The target was a putative transglycosylase from a viral metagenome, possibly one domain of a larger protein. Its site was a largely hydrophobic surface formed by helices near the C-terminus and adjoining loops. The starting design was a three-helix minibinder of 89 residues. All structures and binding effects reported here were predicted, and none were measured.

Target: MDGRIKIVFILGIAFAAYKVSRASAYENVRAVIDVAKANHPIVSDIPSGLVLGLILQESGGNPNATGAAGEYGLMQIMPGTWDYVTGKYGLNYAGLQYESYQNVVVGMYYLVDVRNDIDGFSWIDAIQAYNLGASGFKQGRRNWPYFFGVIKKWIMA

Starting binder: MSEEEFYSEEVRRAIAEARLRARARAFAEAFGIRDLEELDRAFTERLEELREKFGGNEDAEEVIRQYEIYKEVVSEVLEEKKKEAEEEE

Folding the sequences together gives this model.
């Protein structure tokens, strides 16, 4: 086998393994969402696909992602938001910001919190408020590129 | 003999669209009437933007077609839920 053909063949195998690894990670995230909804009634009404779409939009499914402003993990939770949500809802998760389960739980709580703060009825508006904060959304700000990113990831996942 | 000899580009496109419609339907079923109305407006406005900016561009036509499918499916589910709500009254 020619050395150039070997390299192309090896790269093809690595790409296929990458795609299989991503599919397995999606199944793990879905399981985390299901367990979170079973253990936390306040977040149980969030459409699971919405949570998955947010995770893919925020981190691409990387539990170790750190944003430019110090955002934590799968759902890219701001440090101040983490402290606010864990304090408000009594979640004893200190030091667990990058643990997939605890990060997703806190992100789901935040999504419910901002939805309730803006009007309590729309998951569509809650997507915008997750990104902008409830205050930014109520001031009339919108982030349509972010919104369509989440929707597309939900549909395509 | 290749699989391409058994499938026209038209047939392959139709299969891909059917798969996308199934995914879009699963997505739309997650929402109530109010959210579906908002989605319908959002997709309509997005389509107007894409057509104005990229209409006639062959590379963009696939993306435009995807959003057309999203809107078509959202509109269908919205009408079904409105009909169901009327029957419950």
């Amino acid at each position: 086998m020619d050395g150039r053909i070997k390299i192309v063949f090896i790269l093809g195998i690595a790409f296929a393994a990458y795609k299989v690894s991503r599919a397995s990670a999606y199944e793990n995230v879905r399981a985390v969402i299901d367990v979170a909804k079973a253990n936390h009634p306040i977040v149980s009404d969030i459409p699971s696909g919405l949570v998955l779409g947010l995770i893919l939009q925020e981190s691409g499914g990387n539990p170790n992602a750190t944003g430019a402003a110090g955002e934590y993990g799968l759902m890219q939770i701001m440090p101040g938001t983490w402290d606010y949500v864990t304090g408000k809802y009594g979640l004893n998760y200190a030091g667990l910001q990058y643990e997939s389960y605890q990060n997703v739980v806190v992100g789901m709580y935040y999504l419910v919190d901002v939805r309730n703060d803006i009007d309590g009825f729309s998951w569509i508006d809650a997507i915008q408020a997750y990104n902008l904060g409830a205050s930014g959304f109520k001031q009339g700000r919108r982030n349509w590129p972010y919104f369509f990113g989440v929707i597309k990831k939900w549909i395509m996942a | 003999m290749s699989e391409e000899e058994f499938y026209s580009e038209e047939v392959r496109r139709a299969i891909a669209e059917a798969r996308l419609r199934a995914r879009a339907r699963a997505f739309a079923e997650a929402f109530g009437i109010r959210d579906l109305e908002e989605l319908d407006r959002a997709f309509t406005e997005r389509l107007e933007e894409l057509r104005e900016k990229f209409g006639g561009n062959e590379d963009a036509e696939e993306v435009i077609r995807q959003y057309e499918i999203y809107k078509e499916v959202v509109s269908e589910v919205l009408e079904e839920k409105k009909k169901e709500a009327e029957e419950e009254e």

Each round mutated the incumbent, the best binder up to that point.

## Round 1

With L20->K + F31->I + R34->P + Y70->M included, the binder was predicted to underperform the incumbent by a wide margin. The variant could not be placed reliably. In the incumbent, loop residue F31 lay against target I124 and W154, R34 (helix 2) formed a salt bridge with target D119, and Y70 (helix 3) met target I155, which L20 (helix 1) only grazed. Lost aromatic surface, a lost charge pair or a backbone constrained by proline could each have contributed.

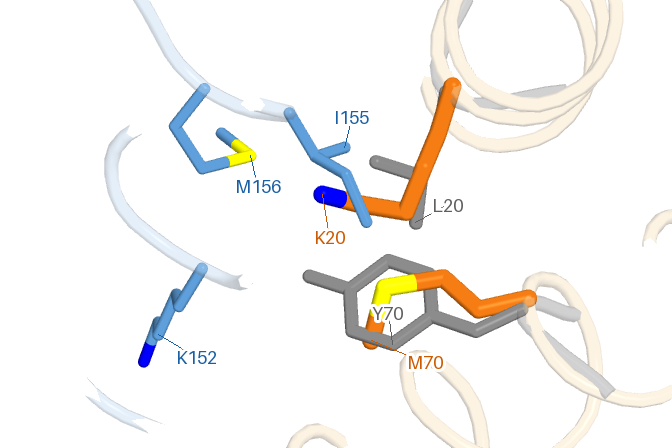
Y70->M and L20->K laid onto the earlier pose near target K152, I155 and M156, with old side chains gray, new ones orange and target residues blue. Throughout, dashed lines are the polar contacts of just the one model drawn; only those that persist from model to model count as bonds in the text.

## Round 2

When the binder carried R46->Q, its computed affinity held about steady, and the incumbent was kept. On helix 2, glutamine rested against target F148 as arginine had, suggesting that this contact needed no positive charge. Binder D35 lost its hydrogen bond to the backbone of target W123 at little apparent cost.

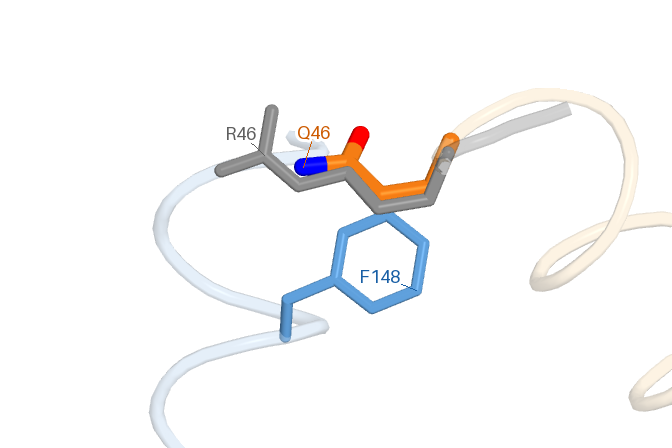
R46->Q beside target F148.

## Round 3

D35->I appeared to leave predicted affinity far lower. D35, early in helix 2, had hydrogen-bonded to target S122 and the backbone of target W123 while touching target I124. No dependable binding arrangement emerged with isoleucine, probably because a hydrocarbon side chain cannot accept those hydrogen bonds.

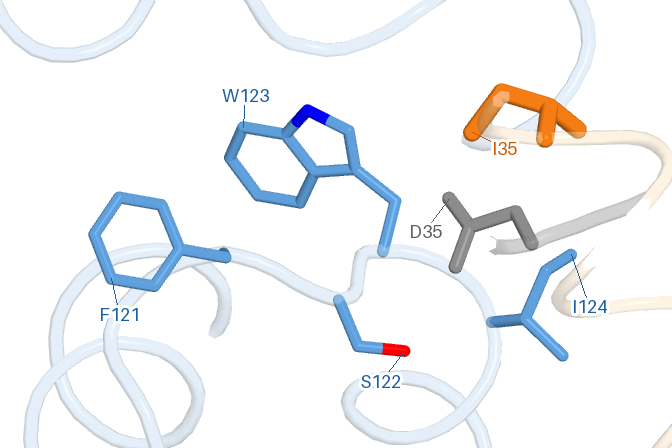
D35->I with target F121, S122, W123 and I124.

## Round 4

With A14->E + A22->I + A26->R, the binder was predicted to outbind the incumbent, and it took over that role. All three positions lay on helix 1, and none had held a steady target contact. Afterwards only R26 reached the target, brushing I155 and A157. So faint a contact did not explain the gain, and no mutation could be credited alone.

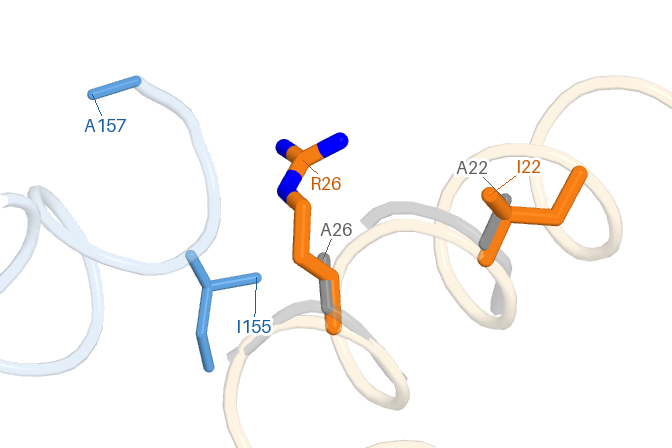
A26->R and A22->I, shown with target I155 and A157.

## Round 5

When the binder carried F27->Y + A30->M + Y67->E, its modelled affinity fell steeply. Its position on the target became uncertain. F27 (helix 1) had nestled among target I151, W154 and I155, nearby A30 had skimmed target W154, and Y67 (helix 3) had leaned on target F148. A hydroxyl, extra bulk or a charge may have suited these nonpolar contacts poorly, but the effects were not separated.

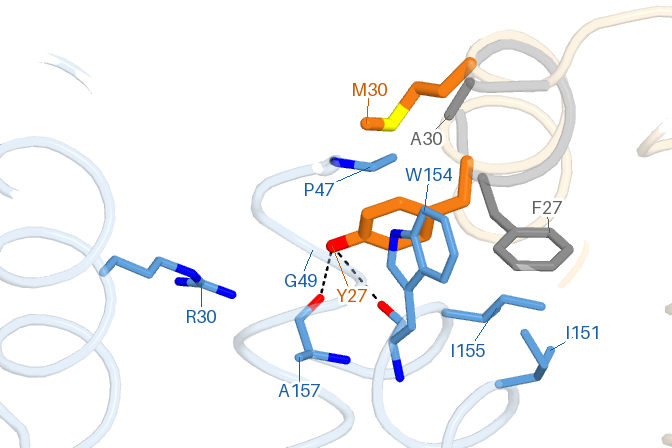
F27->Y and A30->M near target P47, I151, W154 and I155.

## Round 6

F43->N left the expected affinity much lower. From helix 2, F43 had covered target F148 and I151. The small, polar asparagine gave no trustworthy complex, consistent with a need for a broad nonpolar side chain here.

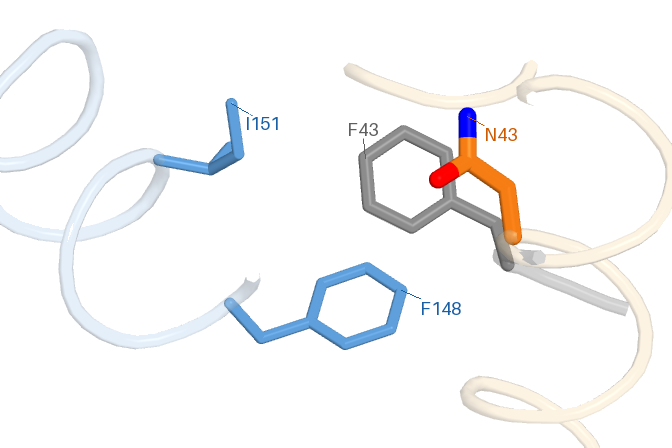
F43->N with target F148 and I151.

## Round 7

With F43->V included, the binder was predicted to fall far short of the incumbent. No reliable placement was found. Valine kept the position nonpolar, but it is short and branched and probably could not replace the ring against target F148 and I151. Hydrophobicity alone seemed insufficient.

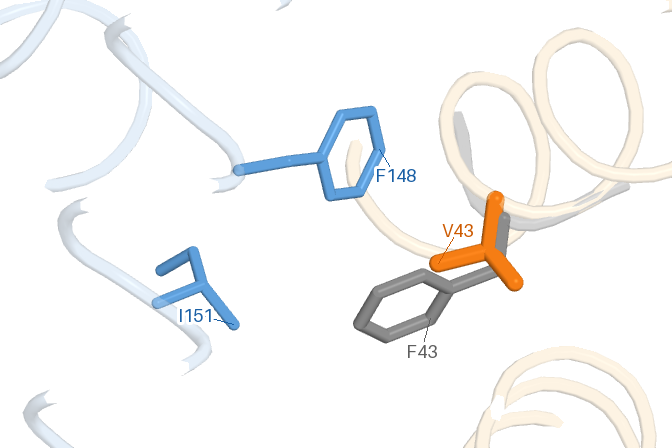
F43->V with target F148 and I151.

## Round 8

When the binder carried F43->Y, its computed affinity dropped sharply. Tyrosine still met target F148 but no longer target I151. Binder R23 also parted from target I155, and D35 lost its bond to the backbone of target W123. Together with asparagine and valine, this suggested a snug nonpolar space that fitted phenylalanine and accommodated an added hydroxyl poorly.

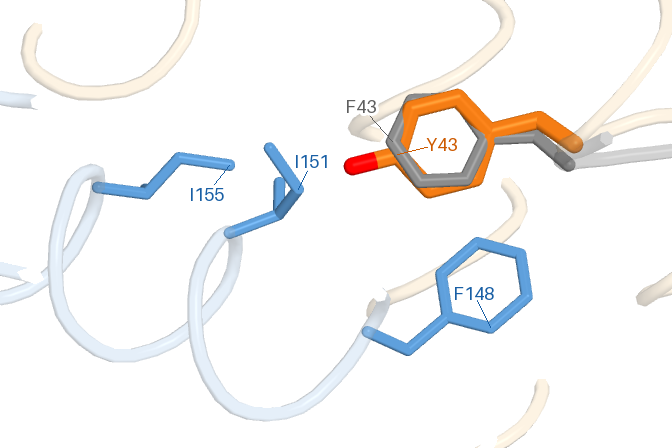
F43->Y near target F148, I151 and I155.

## Round 9

R26->E + F27->K + D35->E appeared to leave predicted affinity far lower. The model settled on no credible pose. The mutations reversed a charge at the rim, put lysine where F27 had met a hydrophobic patch, and lengthened the acid that had bonded to target S122 and W123. Burying a charge is costly and hydrogen bonds depend on reach, so either of the latter two could have been responsible.

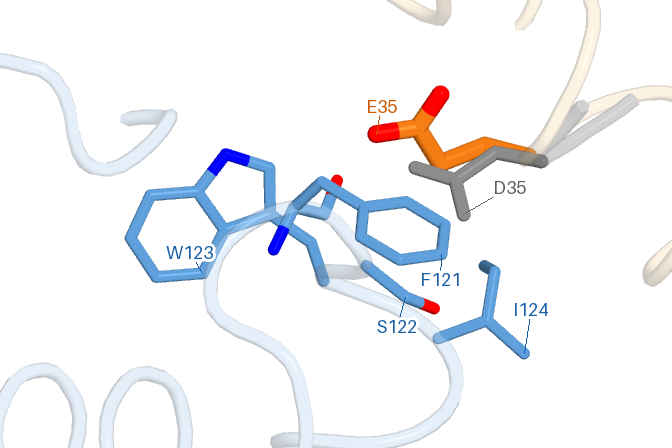
D35->E laid onto the earlier pose by target F121, S122, W123 and I124.

## Round 10

With Y70->Q, the binder was predicted to underperform the incumbent. Glutamine on helix 3 still touched target I155, but binder F43 lost target I151 and D35 lost its bond to the backbone of target W123. The larger aromatic side chain may have supported the surrounding interface better.

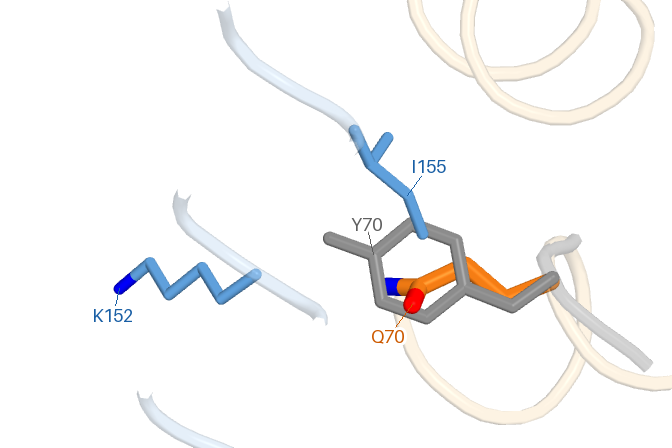
Y70->Q beside target K152 and I155.

## Round 11

When the binder carried F27->Y + R34->G + F43->L, its modelled affinity fell heavily. No convincing complex was obtained. R34 had by now only a marginal contact with target F121, although glycine could have loosened the start of helix 2. The other mutations altered both phenylalanines flanking target I151, and the result agreed with the earlier sensitivity of F43 without isolating it.

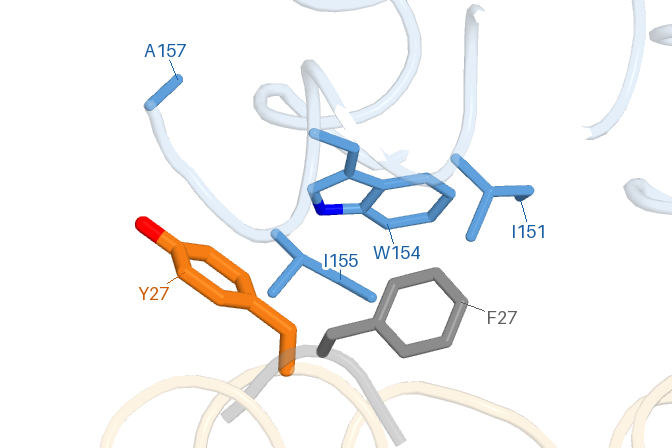
F27->Y laid onto the earlier pose near target I151, W154, I155 and A157.

## Round 12

F27->M appeared to leave predicted affinity higher, and the variant became the incumbent. Methionine kept the contacts with target W154 and I155 but gave up target I151. Binder F43 also left target I151, and R23 stopped resting on target M156. In exchange, binder F31 and D35 reached target W123, and D35 gained a hydrogen bond to the backbone of target I124. The flexible, nonpolar side chain may have let the binder settle closer to these residues.

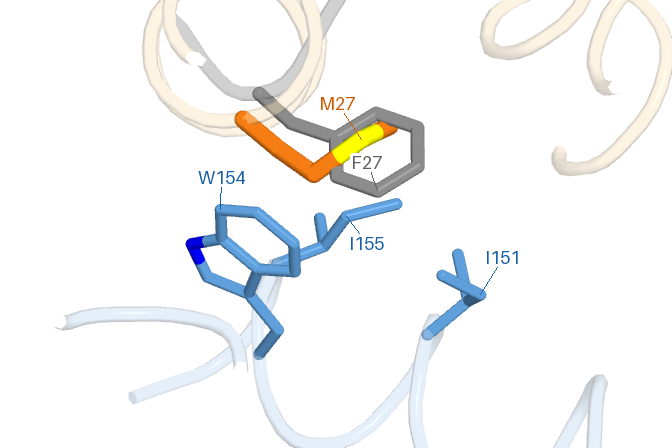
F27->M with target I151, W154 and I155.

## Round 13

With A24->G + A30->L + F43->V + Y67->I included, the binder was predicted to trail the incumbent badly. Its placement was unresolved. A24 (helix 1) had grazed target I155, A30 had sat against target P47 and W154, and Y67 against target F148 and K152. F43->V had already caused a large predicted loss alone, so little could be inferred about the others.

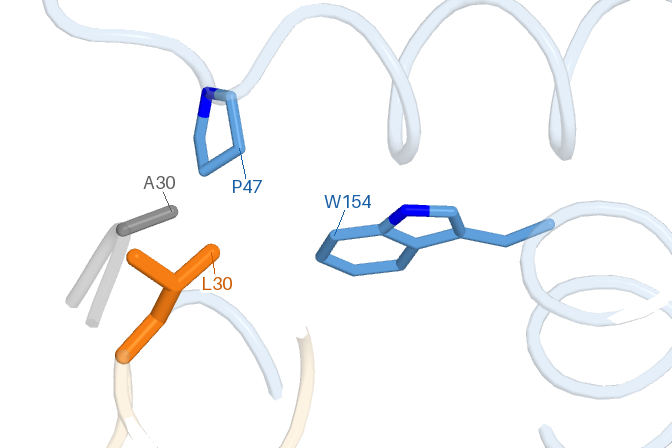
A30->L near target P47 and W154.

## Round 14

When the binder carried R23->E + M27->A + F31->L + E38->S, its computed affinity declined greatly. The pose shifted. On helix 1, E23 still touched target I155 but lacked arginine's hydrogen bonds to the backbone of target M156 and A157. Glutamate cannot donate such bonds and might be repelled by the target's C-terminus.

A27 retained methionine's partners with a smaller surface, L31 lost target W123, and S38 (helix 2) lacked glutamate's hydrogen bond to target S122. Removing the acid near target D125 and gaining contacts elsewhere, such as binder L39 with target I151, evidently did not compensate.

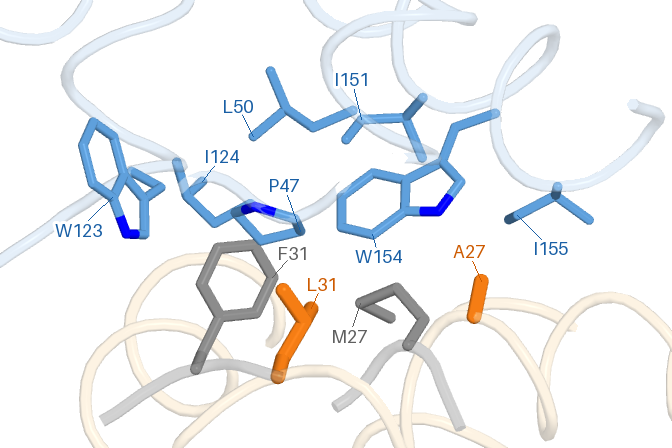
F31->L and M27->A among target P47, L50, W123, I124, I151, W154 and I155.

## Round 15

L20->E + A24->L + Y70->F left the expected affinity much lower. The variant had no well-defined position on the target. All three original residues had bordered target I155, L20 and A24 only lightly. A new charge, crowding by leucine and loss of the tyrosine hydroxyl were all possible causes.

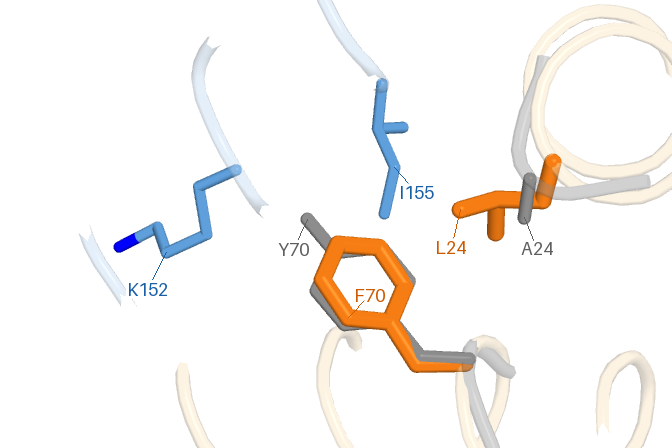
Y70->F and A24->L laid onto the earlier pose near target K152 and I155.

## Round 16

With A24->L + M27->V + Y70->L, the binder was predicted to perform far below the incumbent. L24 pressed more fully on target I155, V27 added target I151, and L70 moved from target I155 to I13 as the pose shifted. Binder D35 lost its contact with target W123 and its bond to the backbone of target I124, both gained in round 12. The added bulk at position 24 may have displaced the binder, although this was not tested alone.

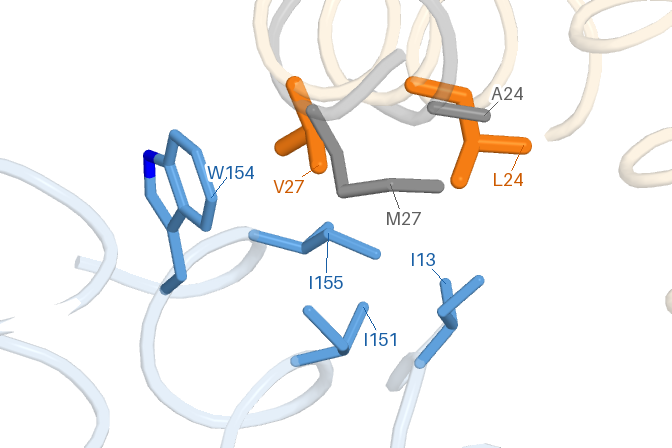
M27->V and A24->L with target I13, I151, W154 and I155, the old binder laid onto the new pose.

## Round 17

When the binder carried Y7->F + V11->E + R19->E + R46->E, its predicted affinity rose, and the variant replaced the incumbent. Positions 7 (loop) and 11 (helix 1) had no steady target contact before or after. E19 (helix 1) newly brushed target K19, and E46 lay against target F148 as arginine had. The pose shifted, bringing binder R23 back against target M156 and Y70 onto target K152. A more negative binder may have complemented the target's lysines, but no mutation was isolated.

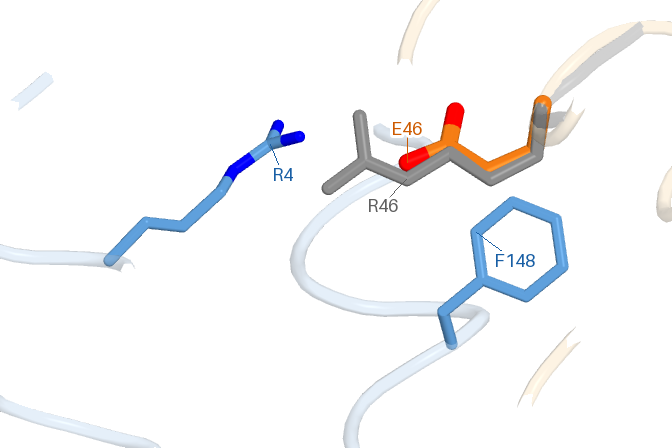
R46->E with target R4 and F148, the old binder laid onto the new pose.

## What the predictions favored

The best design overall came from round 17 and carried Y7->F + V11->E + A14->E + R19->E + A22->I + A26->R + F27->M + R46->E. It was predicted to bind far better than the starting design, with a confidently modelled interface.

Final binder: MSEEEFFSEEERREIAEAELRIRARRMAEAFGIRDLEELDRAFTEELEELREKFGGNEDAEEVIRQYEIYKEVVSEVLEEKKKEAEEEE

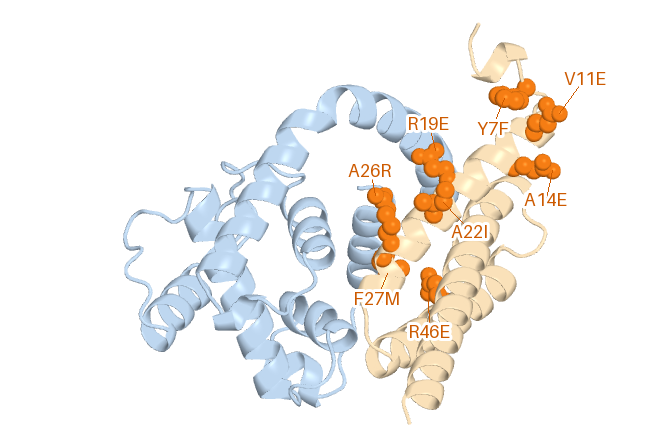
The final complex, with the target pale blue, the binder pale orange and side chains that differ from the start as orange spheres.

The predictions favored nonpolar cover for the target's hydrophobic surface, held in place by hydrogen bonds at its edges. Single mutations gave the firmest evidence: phenylalanine at binder position 43 against target F148, flexible methionine at 27 against target W154 and I155, and tyrosine at 70 by target K152 and I155. They also supported aspartate at 35, which bonded to target S122 and the backbone of target W123 and I124.

Positions changed only in combination gave weaker evidence. It favored keeping R23 as a donor to the backbone of target M156 and A157, the rings of F31 by target W154 and Y67 by target F148, and small alanines at 24 and 30. Position 46 tolerated positive, neutral and negative long side chains.

The predictions argued against shrinking F43 or adding a polar group to it, and against a nonpolar residue at 35. Less certainly, they disfavored polar groups at 27 and extra bulk at 24 or 30.